# Reshaping a nanobody against a winged helix-turn-helix domain

The starting design is a 119-residue nanobody that lies against the helices of a winged helix-turn-helix domain-containing protein from *Desulfonema limicola*. All structures and binding effects here come from computation, not from measurement in a lab.

Target: MKVLRKTRKELIKKASALVKEQKESLKAIKAQLEQGAKTVPEVSEAAGMPADQVLWFMSAMKKYGEIIEAGKDGSFYRYALAGGGSEK

Starting nanobody: QVQLQESGGGLVQAGGSLRLSCAASGTISSSDLDGWYRQAPGKQREWVAGIISETSIHYADFVKGRFTISRDNAKNTVFLQMNSLKPEDTAVYYCNRLDLRSSKGRGPWGKGTQVTVSS

Backbone model:
Amino acid sequence: MKVLRKTRKELIKKASALVKEQKESLKAIKAQLEQGAKTVPEVSEAAGMPADQVLWFMSAMKKYGEIIEAGKDGSFYRYALAGGGSEK
Amino acid sequence: QVQLQESGGGLVQAGGSLRLSCAASGTISSSDLDGWYRQAPGKQREWVAGIISETSIHYADFVKGRFTISRDNAKNTVFLQMNSLKPEDTAVYYCNRLDLRSSKGRGPWGKGTQVTVSS
């Protein structure tokens, strides 16, 4: 059936798009943090991602040393990118 | 190259339970981000749950305590226990692993497993 074949092809295409979207989510979070230290809600709003998903990514980035806690804003930590590129 | 294989989907009545598994094959280092996503026909993919090495577990708001993500590092397997299933949970469920420490850590998506919840 032409309709069934189209649906199967769309599922395969969407699976490939999910891999690309994961990388874009990481890039969006990093782009926000390049602007300065931010909280999870600030990144969530600017990147258009659910706050819990942002927290999931940023918790992993913190665990592996890509971001650090850079102070506190009320009940939320502010996070900054750890170290820059090569320095002086 | 790591391959991911989802299993455990099926047809279940509303209120029922299913346990999804995501088995990794090939050479695996310690996992970083393991997550479950779902996609219903005609809808955008949505994130369901994510785990970071057992110490940090996160759920989408719509889960509301009904699903539990877990991981068995010894078996390189991630699970999603789905309880109190609703018809709106009908979707293809995908797992994904992303290794933030490796430029090769682009985790492959599995082919998915169909979950169908009848009213």
């Amino acid at each position: 059936m032409k309709v069934l074949r189209k649906t199967r092809k769309e599922l395969i295409k969407k699976a490939s798009a999910l891999v690309k979207e994961q990388k874009e989510s990481l890039k969006a979070i990093k782009a926000q943090l390049e602007q300065g230290a931010k909280t999870v809600p600030e990144v969530s709003e600017a990147a258009g991602m659910p706050a819990d998903q942002v927290l999931w990514f940023m918790s992993a980035m913190k665990k592996y040393g890509e971001i650090i806690e850079a102070g506190k804003d009320g009940s939320f930590y502010r996070y900054a990118l750890a170290g820059g590129g090569s320095e002086k | 190259q790591v391959q991911l294989q989802e299993s455990g989907g099926g047809l279940v009545q509303a209120g029922g339970s299913l346990r999804l598994s995501c088995a990794a094959s090939g050479t695996i280092s310690s996992s970083d981000l393991d997550g479950w996503y779902r996609q219903a026909p005609g809808k955008q993919r949505e994130w369901v749950a994510g785990i970071i090495s057992e110490t940090s577990i996160h759920y989408a708001d719509f889960v509301k305590g009904r699903f539990t993500i877990s991981r068995d590092n010894a078996k390189n397997t991630v699970f999603l226990q789905m309880n109190s299933l609703k018809p709106e949970d009908t979707a293809v469920y995908y797992c994904n692993r992303l290794d933030l420490r490796s430029s090769k850590g682009r985790g492959p998506w599995g082919k998915g497993t169909q979950v169908t919840v009848s009213s």

Numbering runs sequentially along each chain rather than following an antibody scheme. The binder's Leu33 (CDR1), Trp47 (framework), Ile52 and His58 (CDR2) surround the target's Trp56. In CDR3, Leu100 reaches the target's Leu26, Ala60, Met61 and Tyr64, while Asn96 hydrogen-bonds to its Gln22. Each trial changes the baseline, the best binder design so far.

## Trial 1: Asn32, Ser35, Thr56

Asparagine goes in place of Asp32, serine in place of Gly35 and threonine in place of Ser56. The originals graze the target's Tyr64, Trp56 and Ser59, respectively. The prediction: probably a much worse binder. No reliable pose emerges, and such faint contacts don't explain why.

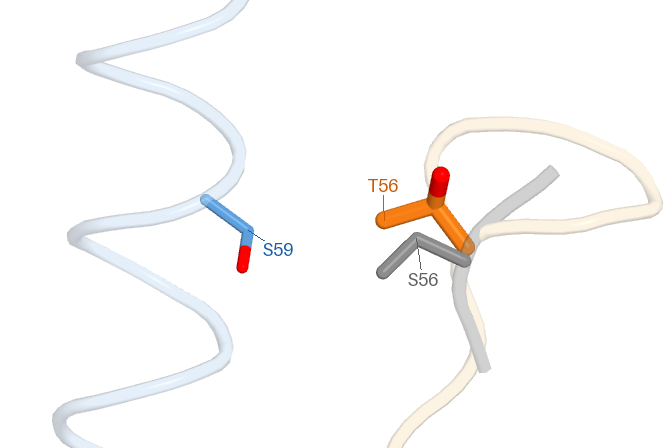
Threonine in place of Ser56, overlaid on the baseline pose near the target's Ser59, with old side chain gray, new orange and target residues blue. These views use one predicted model apiece and draw its polar contacts as dashes; the description keeps to bonds found in a majority of the models.

## Trial 2: Gly33, Leu101, Pro103

This trial puts glycine in place of Leu33, leucine in place of Arg101 and proline in place of Ser103. Leu33 rests on the target's Trp56, Phe57 and Ala60, Arg101 brushes its Tyr64, and Ser103 has no steady partner. Predicted affinity stands far below the baseline's. The pose is uncertain, perhaps because glycine strips away central hydrophobic packing.

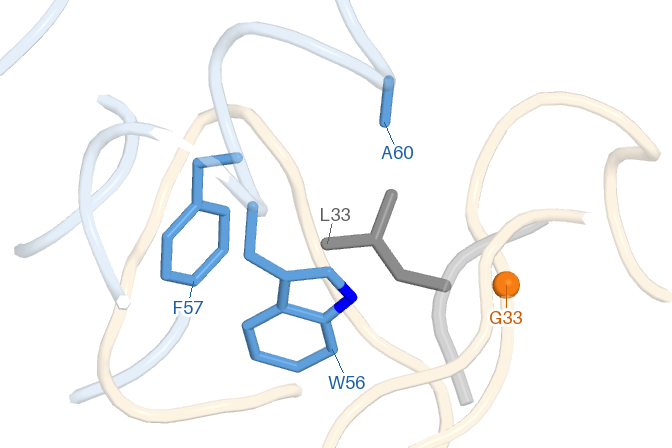
Glycine in place of Leu33, overlaid near the target's Trp56, Phe57 and Ala60.

## Trial 3: Tyr34, Phe35

Tyrosine in place of Asp34 and phenylalanine in place of Gly35 change two residues that skim the target's Trp56. The pair sharply weakens predicted binding. No clear placement results, and two rings may be too much for the space.

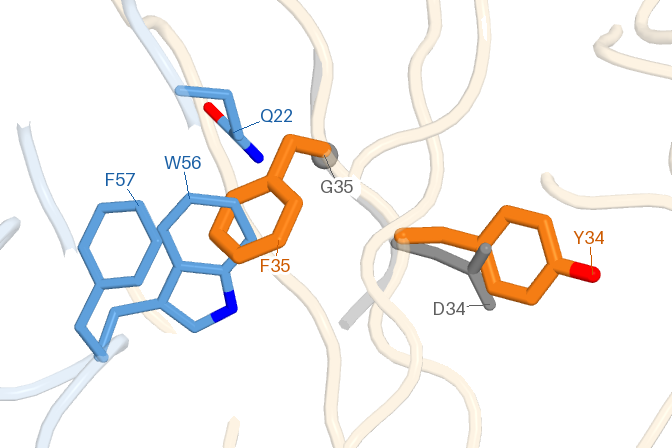
Tyr34 and Phe35 overlaid near the target's Gln22, Trp56 and Phe57.

## Trial 4: Asp30, Asp53

Aspartate goes in place of both Ser30, which has no steady contact, and Ser53, which grazes the target's Lys63. The prediction: probably a better binder. Asp53 forms a salt bridge with Lys63, while Asp30 meets the target's Tyr64 through packing and a backbone hydrogen bond. Either could explain the gain, and both enter the baseline.

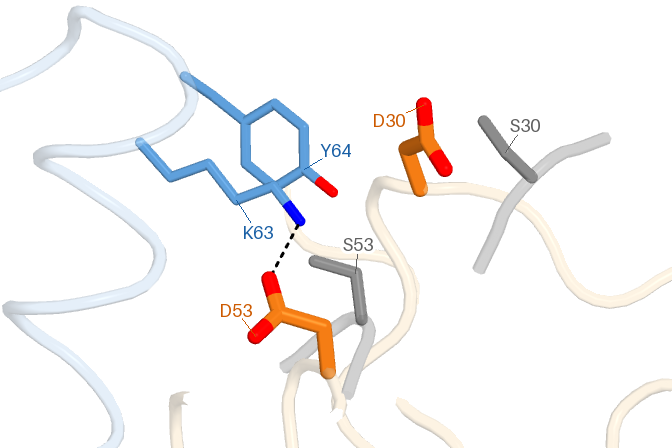
Asp30 and Asp53 with the target's Lys63 and Tyr64.

## Trial 5: Lys35, Phe56, Ile98

Here we have lysine in place of Gly35, phenylalanine in place of Ser56 and isoleucine in place of Leu98. Leu98 leans on the target's Phe57, while the others brush its Trp56 and Ser59. Modelled affinity falls far below the baseline's. The pose is unresolved, and position 35 may lack room for a side chain.

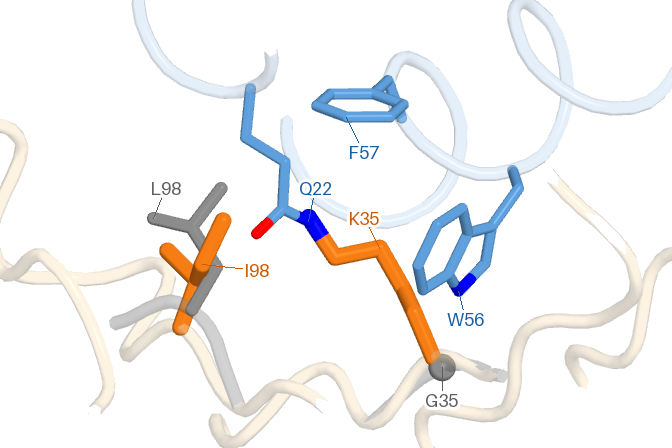
Ile98 and Lys35 overlaid near the target's Gln22, Trp56 and Phe57.

## Trial 6: Phe58, Ile100, Lys106

Phenylalanine goes in place of His58, isoleucine in place of Leu100 and lysine in place of Arg106. His58 lies against the target's Leu55 and Trp56, Leu100 against its Leu26, Ala60, Met61 and Tyr64, and Arg106 grazes its Val19. The swaps strengthen predicted binding and are carried forward.

Phe58 and Ile100 keep the same partners, Lys106 has no steady one, and the binder's Ser31 loses a backbone hydrogen bond to the target's Tyr64. The contacts don't explain the gain, though phenylalanine may suit its greasy neighbours better than histidine.

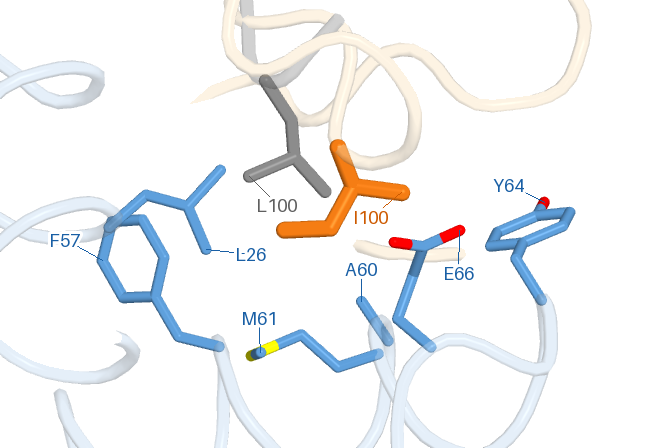
Isoleucine in place of Leu100, with the target's Leu26, Ala60, Met61 and Tyr64.

## Trial 7: Tyr33, Val50, Ile103

This variant has tyrosine in place of Leu33, valine in place of Gly50 and isoleucine in place of Ser103. Leu33 covers the target's Trp56, Phe57 and Ala60, Gly50 skims its Trp56, and Ser103 now hydrogen-bonds to its Lys30. The prediction: probably a far worse binder. No convincing pose appears, possibly from crowding around Trp56.

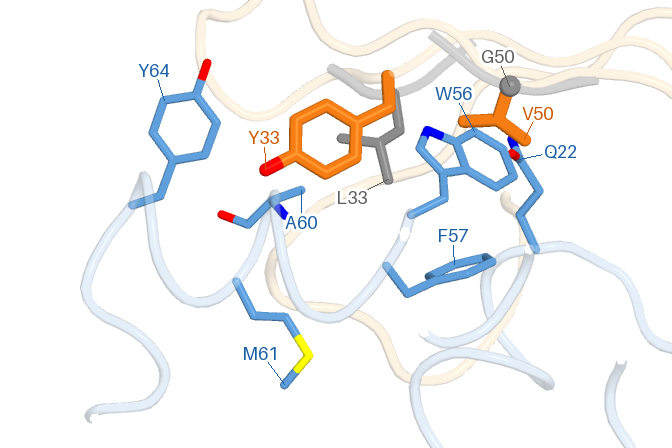
Tyr33 and Val50 overlaid near the target's Trp56, Phe57 and Ala60.

## Trial 8: Thr33, Asp50

Threonine in place of Leu33 and aspartate in place of Gly50 alter those same neighbours of the target's Trp56. Expected affinity stands well below the baseline's. The placement is unreliable, plausibly because polar groups are costly to bury against a hydrophobic patch.

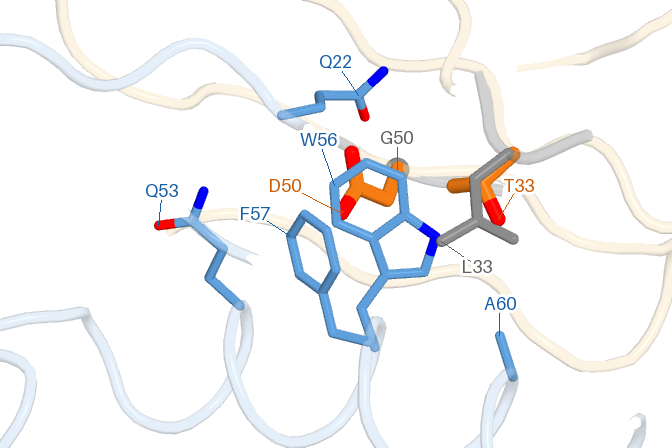
Thr33 and Asp50 overlaid near the target's Gln53, Trp56 and Phe57.

## Trial 9: Gly31, Lys98

Glycine goes in place of Ser31, which touches the target's Tyr64, and lysine in place of Leu98, here resting on its Gln22 and Leu26. Together they greatly weaken modelled binding. The pose is left in doubt, and a charge may fit poorly where leucine was packed.

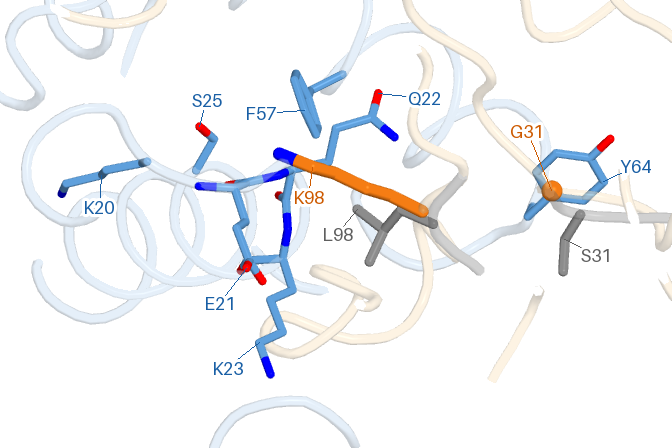
Lys98 and Gly31 overlaid near the target's Gln22, Phe57 and Tyr64.

## Trial 10: Tyr30, Leu50

Tyrosine in place of Asp30 changes a residue with a backbone hydrogen bond to the target's Tyr64, and leucine in place of Gly50 changes one skimming its Trp56. The prediction: probably a much worse binder. No dependable pose forms, which again suggests little space at position 50.

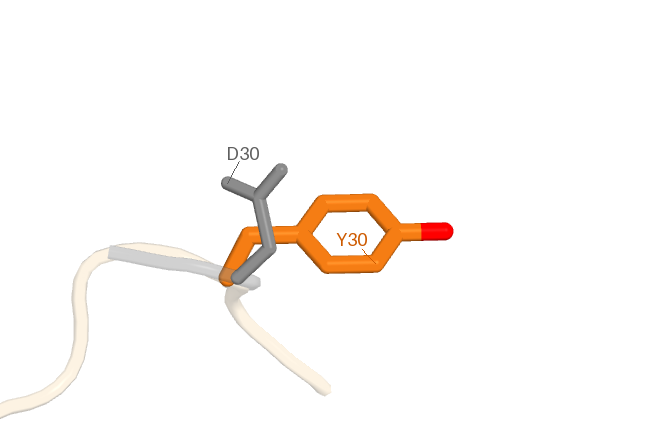
Tyrosine in place of Asp30, overlaid on the baseline pose, with no target residue close enough to draw.

## Trial 11: Ile33, Trp103

Isoleucine goes in place of Leu33, which sits on the target's Trp56, Phe57 and Ala60, and tryptophan in place of Ser103, which hydrogen-bonds to its Lys30. Predicted affinity stands above the baseline's, so both swaps stay.

Ile33 keeps the same partners. Trp103 spreads across the target's Leu26, Lys30, Met61, Glu66 and Leu81, and hydrogen-bonds to Glu66. Elsewhere, the binder's Trp109 picks up the target's Gln22, and Ile100 lets go of Leu26. Tryptophan is the likelier contributor, since it offers both a broad nonpolar face and a hydrogen-bond donor, but its effect isn't isolated.

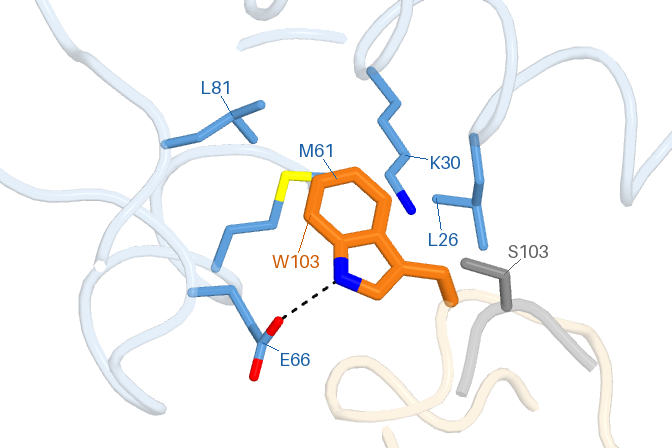
Tryptophan in place of Ser103, with the target's Leu26, Lys30, Met61, Glu66 and Leu81.

## Trial 12: Tyr101, Met104

Tyrosine goes in place of Arg101, now resting on the target's Tyr64, and methionine in place of Lys104, which brushes its Leu26. The pair greatly weakens computed binding. The pose becomes uncertain. Two positive charges are gone, but the contacts offer no clear cause.

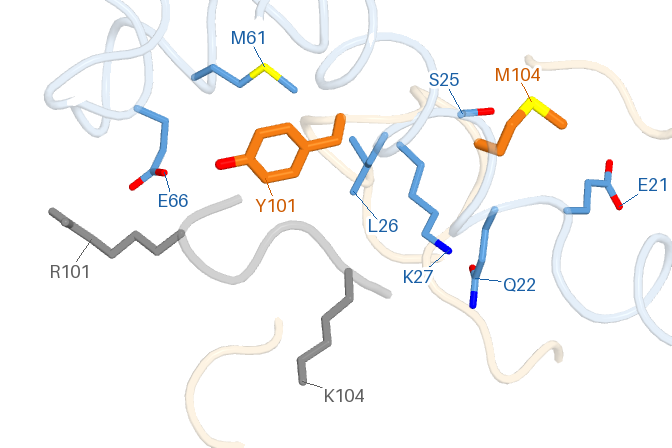
Tyr101 and Met104 overlaid near the target's Leu26, Met61 and Glu66.

## Trial 13: Leu33, His58, Thr103

Leucine returns in place of Ile33 and histidine in place of Phe58, both beside the target's Trp56. Threonine goes in place of Trp103, which spans the patch around the target's Met61 and Glu66. The prediction: probably a worse binder.

Leu33 and His58 keep their positions' partners, and the target's Leu26 trades the binder's Leu98 for Ile100. Thr103 makes no steady contact, so losing tryptophan's reach is the likeliest cause.

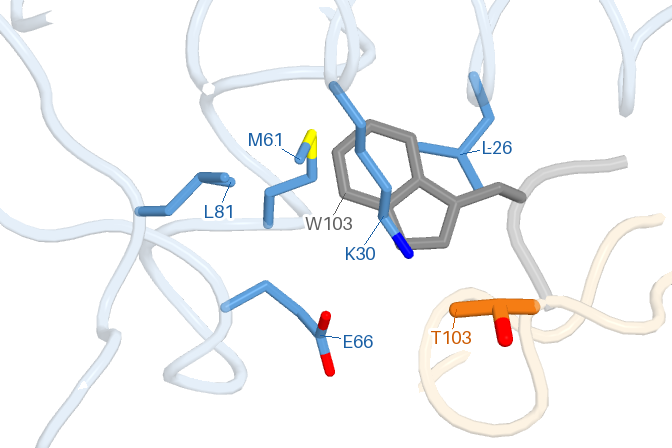
Threonine in place of Trp103, with the target's Leu26, Lys30, Met61, Glu66 and Leu81.

## Trial 14: Trp52, Tyr105

Tryptophan goes in place of Ile52, which nestles against the target's Trp56, Ser59 and Ala60, and tyrosine in place of Gly105, which has no steady partner. Modelled affinity lands far below the baseline's. No firm placement results, perhaps because tryptophan overfills isoleucine's spot.

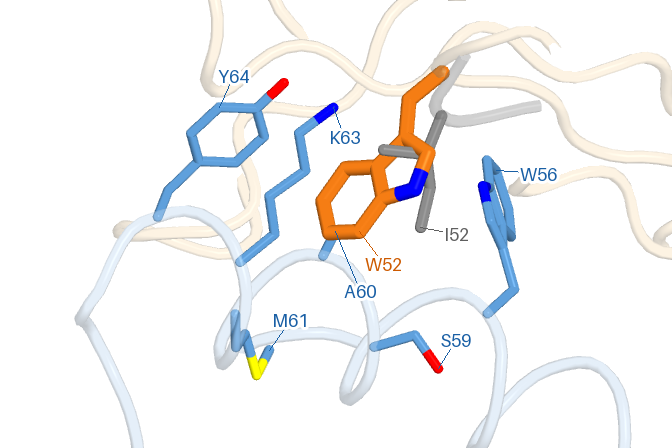
Tryptophan in place of Ile52, overlaid near the target's Trp56, Ser59 and Ala60.

## Trial 15: Trp31, Thr100

Tryptophan in place of Ser31 and threonine in place of Ile100 change two neighbours of the target's Tyr64, with Ile100 also touching its Ala60 and Met61. The swaps sharply weaken predicted binding. The pose is unresolved, and added bulk at 31 or lost hydrophobic surface at 100 could be responsible.

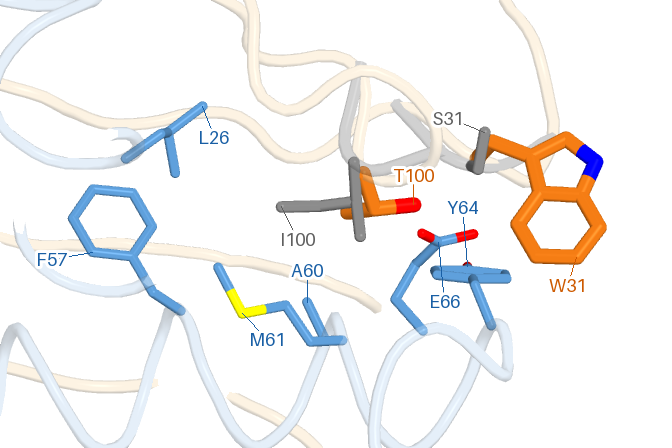
Thr100 and Trp31 overlaid near the target's Ala60, Met61 and Tyr64.

## Trial 16: Phe34, Leu58

Phenylalanine goes in place of Asp34, which grazes the target's Trp56, and leucine in place of Phe58, which lies on its Leu55 and Trp56. The prediction: probably a far worse binder. No trustworthy pose emerges. Position 58 may prefer a flat ring, or 34 may not accept one.

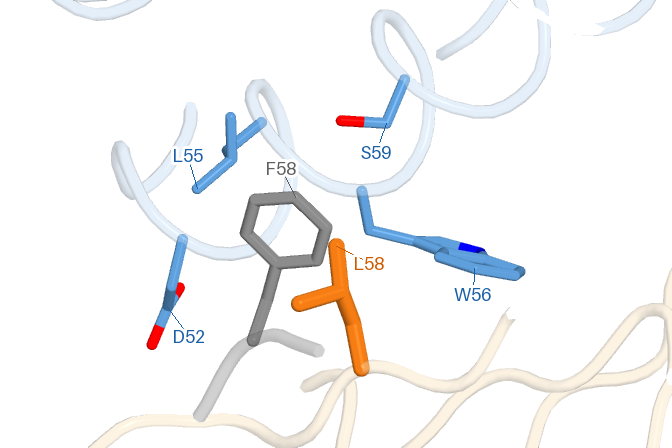
Leucine in place of Phe58, with the target's Asp52, Leu55, Trp56 and Ser59.

## Trial 17: Tyr50, Met58, Asn59

This trial puts tyrosine in place of Gly50, methionine in place of Phe58 and asparagine in place of Tyr59. The first two originals flank the target's Trp56, and Tyr59 brushes its Asp52. Expected affinity stands far below the baseline's. The placement is doubtful, as in every trial that adds a side chain at 50.

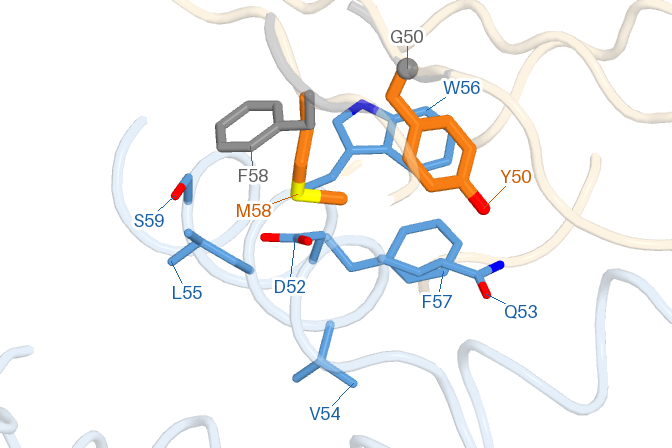
Met58 and Tyr50 overlaid near the target's Asp52, Leu55 and Trp56.

## Trial 18: Val35, Lys101

Valine goes in place of Gly35, which skims the target's Trp56, and lysine in place of Arg101, which leans on its Tyr64. The pair greatly weakens predicted binding, leaving no reliable pose. Lysine preserves the charge, so suspicion falls on crowding at 35.

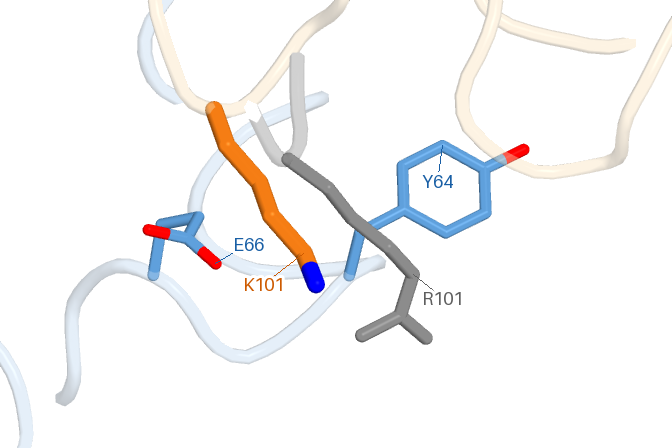
Lysine in place of Arg101, overlaid near the target's Tyr64 and Glu66.

## What this target wants

The best design comes from trial 11 and carries Asp30, Ile33, Asp53, Phe58, Ile100, Trp103 and Lys106. It is predicted to bind far better than the start, with moderate confidence in the interface.

Final nanobody: QVQLQESGGGLVQAGGSLRLSCAASGTISDSDIDGWYRQAPGKQREWVAGIIDETSIFYADFVKGRFTISRDNAKNTVFLQMNSLKPEDTAVYYCNRLDIRSWKGKGPWGKGTQVTVSS

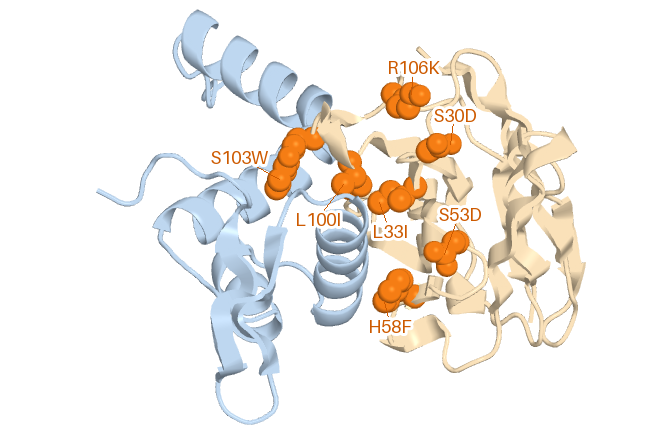
The final complex, with target pale blue, binder pale orange and side chains that differ from the start as orange spheres.

The predictions favor close hydrophobic packing on the helix bearing the target's Trp56. On the binder, that means medium aliphatic side chains at 33, 52, 98 and 100, with rings at 47 and 58. Tryptophan at 103 extends the interface to the target's Leu81 and Glu66. Polar support comes from the binder's Asp53 to the target's Lys63, Asn96 to Gln22, and Asp30 to Tyr64.

The predictions disfavor replacing the binder's Gly35 or Gly50, adding rings at 33, 34 or 52, and putting polar residues at 33, 98 or 100. Each of these swaps comes bundled with others, so they are patterns to heed rather than isolated effects.